# Side-chain preferences of a nanobody modelled against a regulator of ribonuclease activity B domain

Target, a regulator of ribonuclease activity B domain-containing protein from Shewanellaceae: MTMQITREALETFFEDTREFTREHDAKFDIDQECRWSFYFADRDERRLTDLGSHLESEGYEPIGFLEADADDDDPDVMFLRVDMVETHTVDSLAKRNAEFYELASEYGILQYEGMDVGEVDGLF

Starting nanobody (VHH, 123 residues): EVQLVESGGGLVQPGGSLRLSCAASGFTFSDYRMSWVRQAPGKGLEWIGRISRKGSTTYNPSLKSLVTISRDNSKNTLYLQMNSLRAEDTATYYCARHKGGARFFKYYDLDYWGQGTTVTVSS

A model of the two together, with the target as the first chain:
């Protein structure tokens, strides 16, 4: 059973990121405009492509498909990554995650994996 | 307590090679995927790559030809081999532990970071 990302996990993530950026003088602030990346997993490339097209029409930037590690428990799973440059709070990100869990279900996607954050200009 | 300690940084000439090490303690190293991340002076964080528990690697496409990540689970040590170094590779290099799994997450999944080791590429 795959656990969904809880609000508590997001609170921890925001606090840990703030602490890291302060400690290492990082050049982004999670509380400001950032590049947010969202990941969807499935074995059916067509479903991921359809979802990617929908998200692109909503303003997301499809970055592409990623493969699982060769020694993963489920190595045939592929991951669609879509990005959005935007600002989030714990509340707004929790809402986005809830919407994406539902969206994955609607498209028959195996799983919405969650999200990550980075610099506006940093794809990786 | 979880600790990650990078070493092997220093001054190296352009075109040179360097191997960084990350000594892990306080957890079962072989159970965790690991990443290398770097930060050039005045720049943001740049993810270098990830290695699975059994040694499978995934790299930042822009760095793939320059780096090799490996691990020795019997020594609780993660490695980063860098070749053909350029001035733009001058940075502080960090190792970090993934908390949750084999996914592609960077900051969300990285729960412990080392203090970093500095590499300076200069003649």
């Amino acid at each position: 059973m795959t656990m969904q990302i809880t609000r508590e996990a997001l609170e921890t993530f925001f606090e840990d990121t703030r602490e890291f950026t302060r400690e290492h003088d990082a050049k982004f602030d999670i509380d400001q405009e950032c590049r947010w990346s969202f990941y969807f997993a499935d074995r059916d490339e067509r479903r991921l492509t359809d979802l990617g097209s929908h998200l692109e029409s909503e303003g997301y930037e499809p970055i592409g498909f990623l493969e699982a590690d060769a020694d993963d428990d489920d190595p045939d799973v592929m991951f669609l990554r879509v990005d959005m440059v935007e600002t989030h709070t714990v509340d707004s990100l929790a809402k986005r995650n809830a919407e994406f869990y539902e969206l994955a279900s609607e498209y028959g996607i195996l799983q919405y994996e969650g999200m990550d954050v980075g610099e506006v200009d940093g794809l990786f | 307590e979880v600790q990650l300690v990078e070493s092997g940084g220093g001054l190296v000439q352009p075109g040179g090679s360097l191997r960084l090490s990350c000594a892990a303690s306080g957890f079962t190293f072989s159970d965790y995927r690991m990443s290398w991340v770097r930060q050039a002076p005045g720049k943001g964080l740049e993810w270098i790559g990830r290695i699975s528990r059994k040694g499978s690697t995934t790299y930042n496409p822009s760095l793939k030809s320059l780096v090799t990540i490996s691990r020795d689970n019997s020594k609780n040590t993660l490695y980063l081999q860098m070749n053909s170094l350029r001035a733009e590779d001058t940075a502080t290099y960090y190792c970090a532990r993934h908390k949750g799994g084999a996914r592609f997450f960077k900051y969300y999944d990285l729960d412990y970071w080392g203090q970093g080791t500095t590499v300076t590429v200069s003649s």

The site on the target comprised a helical flank (F13, F20, H24), a strand surface (Y39, L66, F79, E113 to V117), an acidic loop (D69 to D72) and the C-terminal F124. The binder's CDR3 lay across the strands, CDR1 and CDR2 faced the acidic loop, and its framework met target F20, H24 and F124. Numbering is sequential along each chain and follows no antibody scheme. All structures and binding effects were computed and would need experimental confirmation.

## CDR3 and the target's strands

K106S shortened a binder lysine that rested on target F124 and made a backbone hydrogen bond to D116. Under this edit, predicted affinity fell far below that of the starting design, which was retained. The candidate could not be placed reliably on the target, so the cause remained unclear.

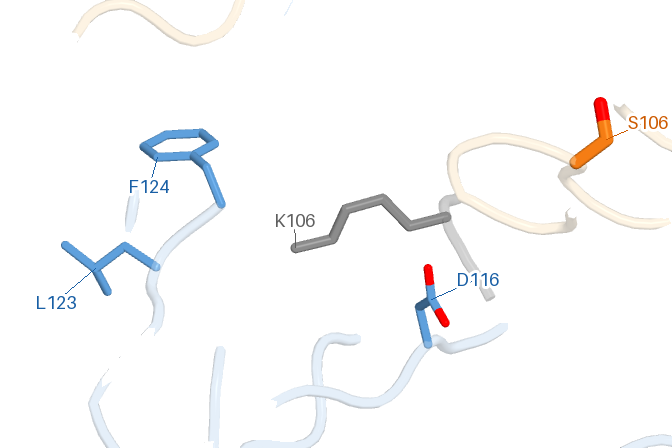
K106S is overlaid on the earlier pose, with the old side chain gray, the new one orange and target D116, L123 and F124 blue. These views use one predicted model apiece and draw its polar contacts as dashes; the discussion ignores those that don't recur across predictions.

F104R put a charge in place of a ring that contacted target Y39, L66, E67 and F79. It produced weaker predicted binding and was dropped. No dependable pose emerged, although arginine would plausibly suit this largely hydrophobic patch less well.

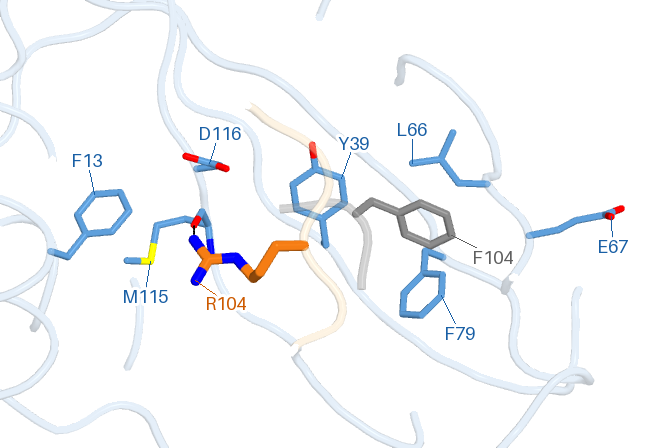
F104R is shown with target F13, Y39, L66, E67, F79, M115 and D116.

F105H replaced a ring lying against target Y39, E113 and G114. This variant was predicted to engage the target far more strongly than the starting design, and it became the best design so far. H105 only grazed target D116 and F124, which did not explain the gain. The loop may have settled better, since binder K106 gained packing on target D116 and V117, and binder Y107 on T17, although a framework hydrogen bond to target E119 was lost.

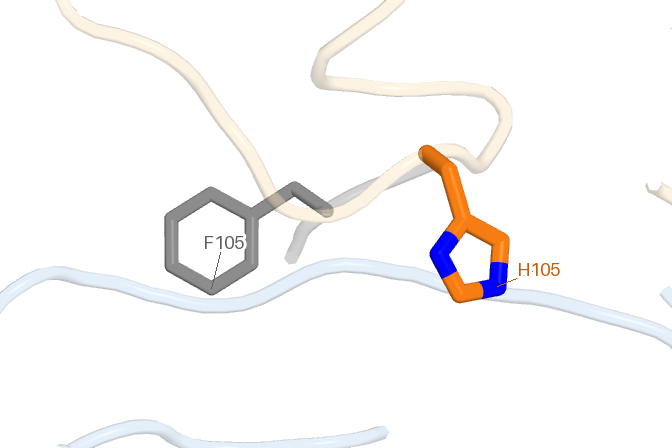
F105H is shown with the old binder laid onto the new pose and no target residue near enough to draw.

D109F changed an aspartate that made a backbone hydrogen bond to target D116 while holding a like charge beside it. The predicted affinity exceeded that of the best design so far, and the edit was carried forward. F109 kept the hydrogen bond and packed against D116, probably exchanging repulsion for useful contact.

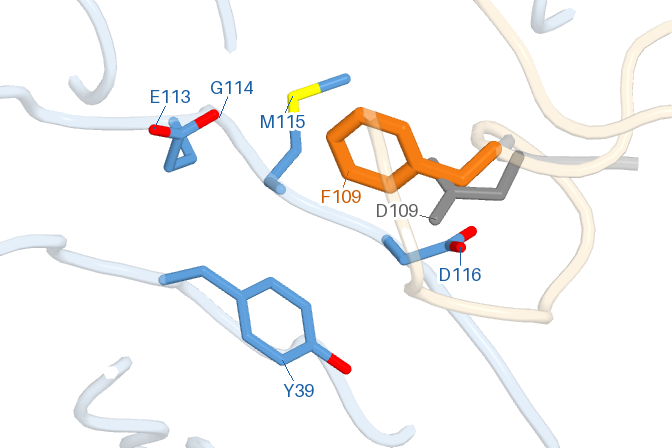
D109F is shown with target Y39 and E113 to D116.

F104V reduced the side chain then touching target Y39, L66, F79 and E113. Computed affinity went down, and F104 stayed. Valine reached only Y39, and binder K106 lost its backbone hydrogen bond to target D116. Together with the arginine result, this suggested a need for both size and hydrophobicity.

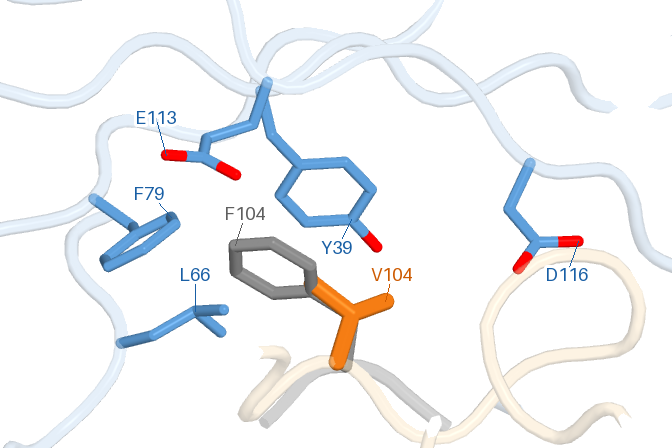
F104V is shown with target Y39, L66, F79, E113 and D116.

## Around target D116 and the C-terminus

K106S was next applied to the F105H+D109F design. Here the lysine touched target D116, V117 and F124, hydrogen-bonded to D116 and F124, and lay near the positive R81. The edit produced tighter predicted binding and was kept.

S106 retained the backbone bond to target D116, packed on D116, L123 and F124, and hydrogen-bonded to the V117 backbone. Binder H105 gained packing and a hydrogen bond at target F124, while binder F109 reached target Y39. Relief of repulsion from R81 may have helped. Because the same edit had fared far worse in the starting design, its benefit apparently depended on one or both earlier edits.

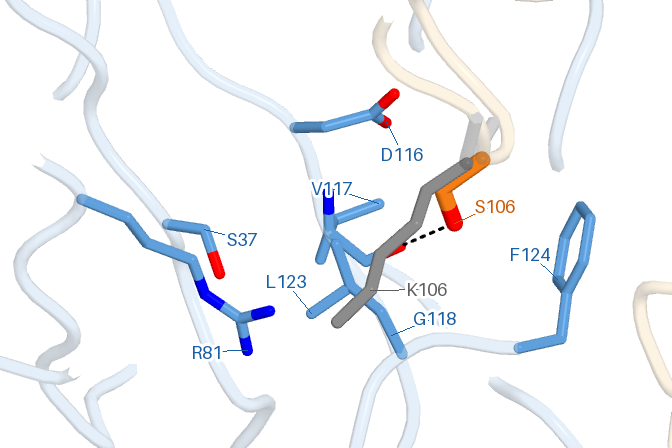
K106S is shown with target S37, R81, D116, V117, G118, L123 and F124.

Y108R replaced a tyrosine that contacted target I5, F13, M115 and D116 and made a backbone hydrogen bond to D116. In the model, this candidate engaged the target far less strongly than the best design so far, which remained F105H+D109F+K106S. Arginine kept only the F13 contact, suggesting that a flexible, charged chain could not cover this mostly nonpolar surface.

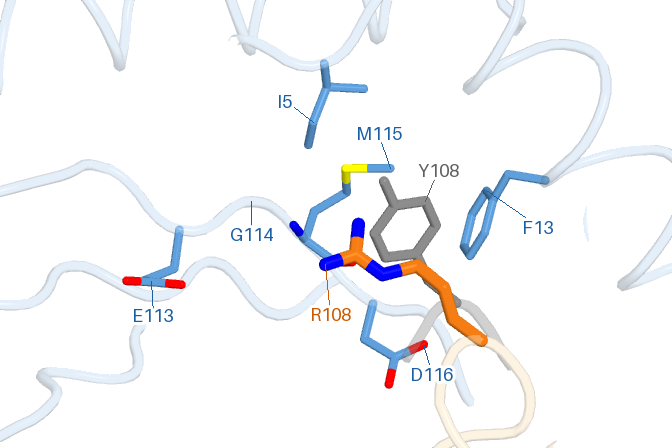
Y108R is shown with target I5, F13 and E113 to D116.

Y107L altered a residue set among target T17, F20, T21, F28, V117 and F124. Its predicted affinity trailed that of the best design so far by a wide margin, and the edit was discarded. Leucine preserved the backbone hydrogen bond to target D116 but packed only on F20 and F28. It probably lacked the reach to fill this pocket.

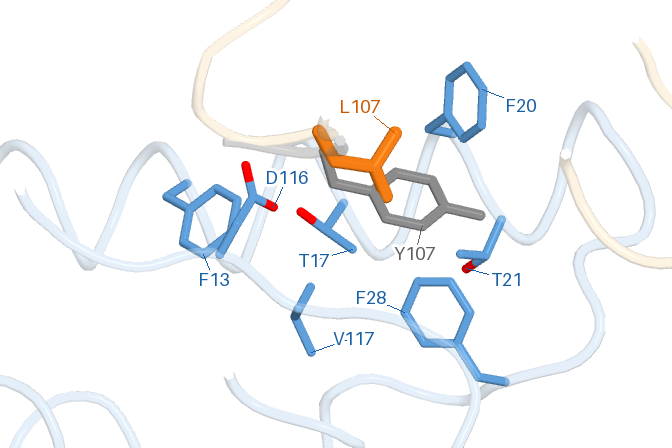
Y107L is shown with target F13, T17, F20, T21, F28, D116 and V117.

F109L exchanged the ring that lay on target Y39, G114 and D116 for a branched chain. Predicted affinity dropped sharply, so F109 was retained. Leucine held no stable contact, losing even the backbone hydrogen bond to D116. Removing the original negative charge therefore seemed insufficient without a broad ring to pack there.

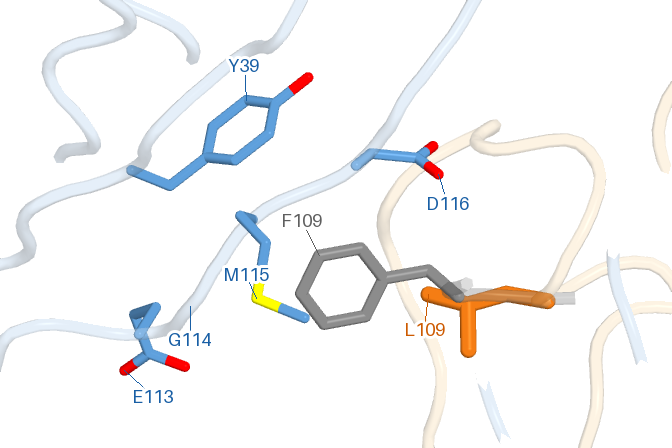
F109L is shown with target Y39 and E113 to D116.

S106F enlarged the serine that touched target D116, L123 and F124 and bonded to the V117 backbone. The result was much weaker modelled binding, and serine stayed. Phenylalanine packed on D116, V117 and F124 but lost the V117 hydrogen bond, while binder H105 lost its bond to target F124. In this version of the loop, a small polar residue appeared to fit better than either lysine or a ring.

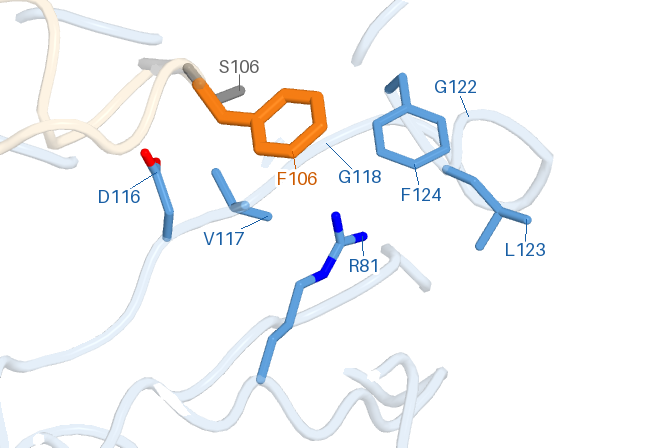
S106F is shown with target R81, D116 to G118 and G122 to F124.

F109D restored the starting aspartate in place of the ring contacting target Y39, G114 and D116. The variant was predicted to bind far less strongly than the best design so far and was set aside. The pose shifted, D109 made no persistent contact, and binder R33 lost its salt bridge to target D72. Lost packing, as with leucine, was the likely cause, perhaps compounded by repulsion from D116.

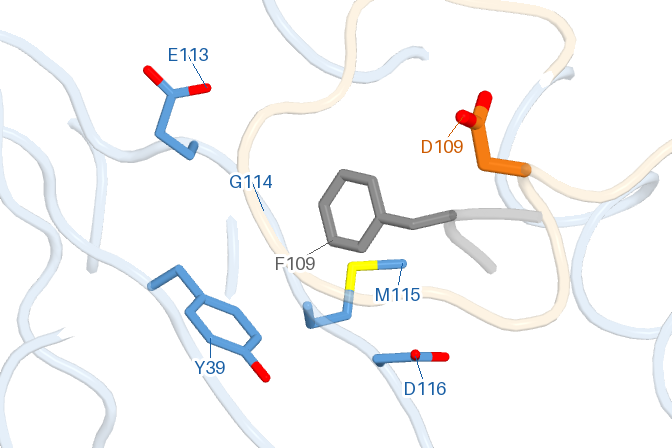
F109D is shown with target Y39 and E113 to D116.

L110V shortened a leucine whose partner was target F124. Its computed affinity fell well short of that of the best design so far, and it was not adopted. Valine made no lasting contact, and framework residues V37 and L45 also left target F124, which instead met binder N60 and P61. Leucine may have helped seat that ring, although the same rearrangement accompanied several other edits.

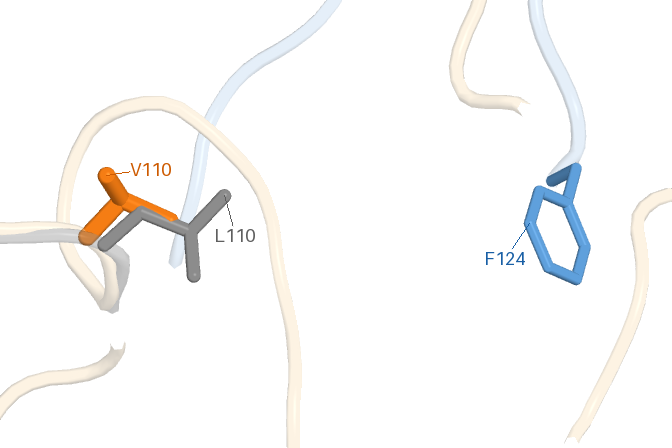
L110V is shown with target F124.

Y107R introduced a charge where tyrosine contacted target T17, F20, T21, F28, V117 and F124. Predicted affinity declined steeply, and tyrosine was kept. Arginine packed only on F20 and D116, although its backbone bond to D116 survived. As with leucine, the likely shortcoming was poor filling of a pocket suited to an aromatic ring.

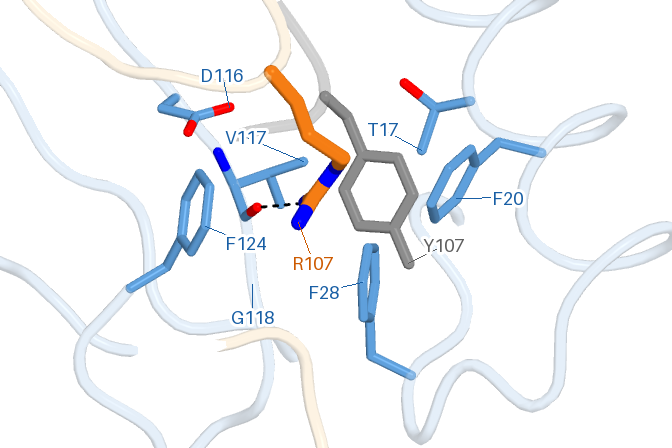
Y107R is shown with target T17, F20, F28, D116, V117, G118 and F124.

H105F returned phenylalanine to a position where histidine packed on target F124 and hydrogen-bonded to its backbone. This produced far weaker predicted binding and was not carried forward. The packing persisted without the hydrogen bond, which a phenyl ring cannot supply. Histidine's polarity probably mattered, though its earlier advantage had appeared before that bond formed.

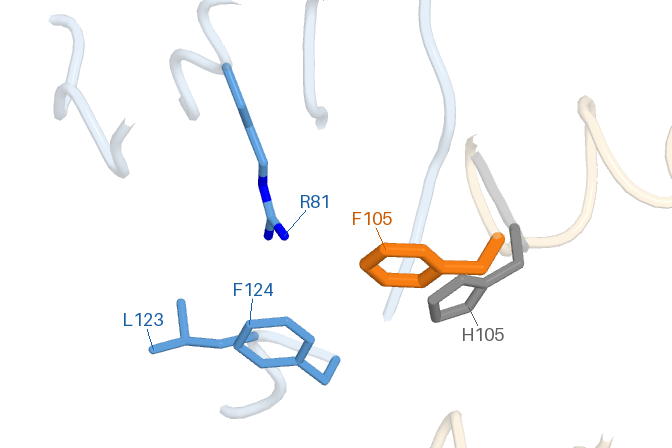
H105F is shown with target R81, L123 and F124.

## The target's acidic loop

S52Y enlarged a CDR2 serine that touched target D69 and hydrogen-bonded to D71. The candidate was predicted to engage the target far less strongly than the best design so far, which stood. Its pose was too uncertain to interpret, so crowding of the acidic loop remained only a possible explanation.

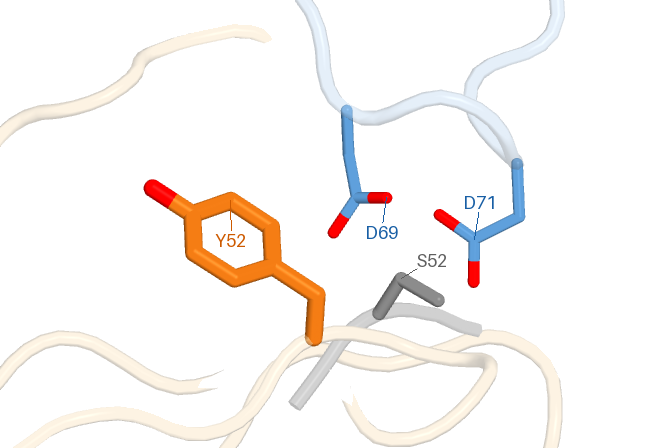
S52Y is shown with target D69 and D71.

R33D reversed the charge of a CDR1 residue that formed salt bridges with target D69 and D72. The expected affinity lay far below that of the best design so far, and arginine stayed. The salt bridges vanished, the aspartate sat near D69 and the pose moved, consistent with attraction turning into repulsion.

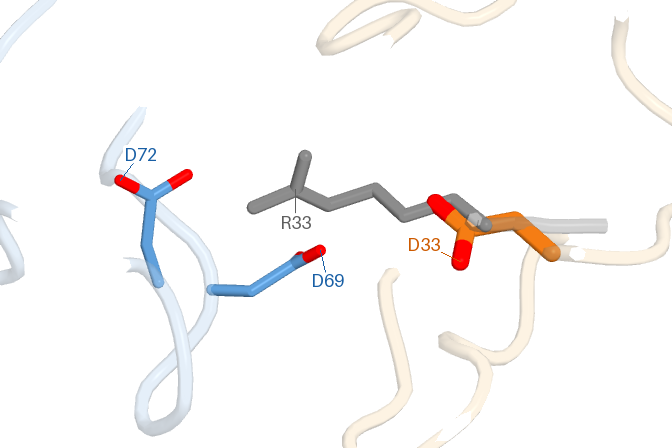
R33D is shown with target D69 and D72.

R103F replaced a CDR3 arginine that rested on target A68 and F79 and formed a salt bridge with D72. Predicted affinity went down, and the edit was dropped. Phenylalanine kept that packing and added target L66 and E67, but the wider contact apparently did not repay the lost salt bridge.

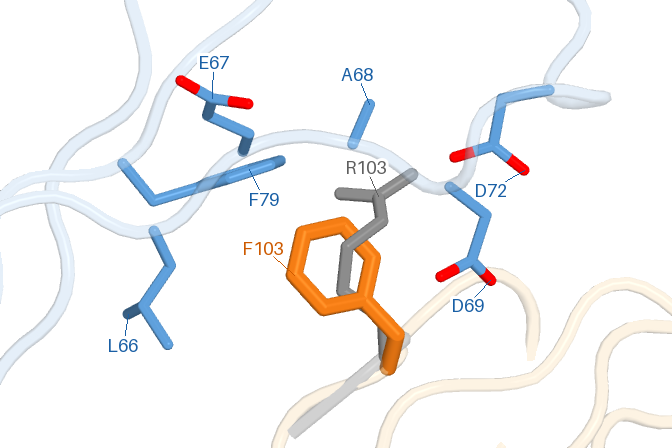
R103F is shown with target L66 to D69, D72 and F79.

## The whole interface

The best design overall was F105H+K106S+D109F. Its interface was modelled with confidence, and its predicted binding was far stronger than that of the starting design.

Its sequence: EVQLVESGGGLVQPGGSLRLSCAASGFTFSDYRMSWVRQAPGKGLEWIGRISRKGSTTYNPSLKSLVTISRDNSKNTLYLQMNSLRAEDTATYYCARHKGGARFHSYYFLDYWGQGTTVTVSS

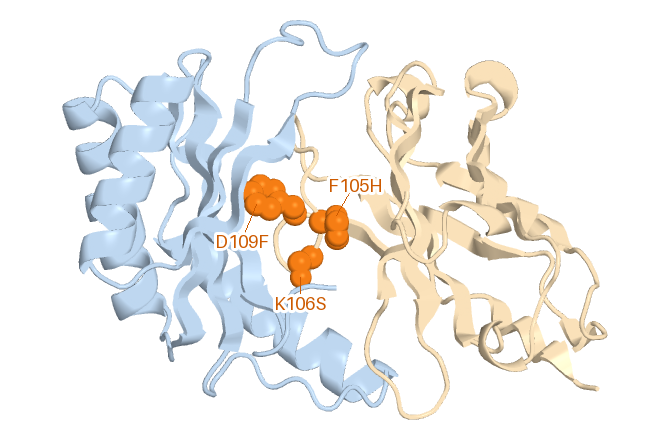
The final complex is shown with the target pale blue, the binder pale orange and the side chains of F105H+K106S+D109F as orange spheres.

The predictions favored an aromatic CDR3, with binder F104 and F109 on the target's strands, Y107 against its helical flank and Y108 on its I5, F13 and M115. Binder residues 106 to 109 made backbone hydrogen bonds to target D116, while binder H105, L110 and hydrophobic framework residues gathered around target F124. Serine was favored at binder position 106 only in the design already carrying H105 and F109. At the acidic loop, the models preferred positive charge at binder positions 33 and 103 and the small, polar S52.

The predictions disfavored replacing the binder's rings at 104, 107, 108 or 109 with the aliphatic or charged residues tried. They also weighed against phenylalanine at 103 or 105, bulky rings at 52 or 106, a shorter chain at 110, and negative charge facing target D69 or D116.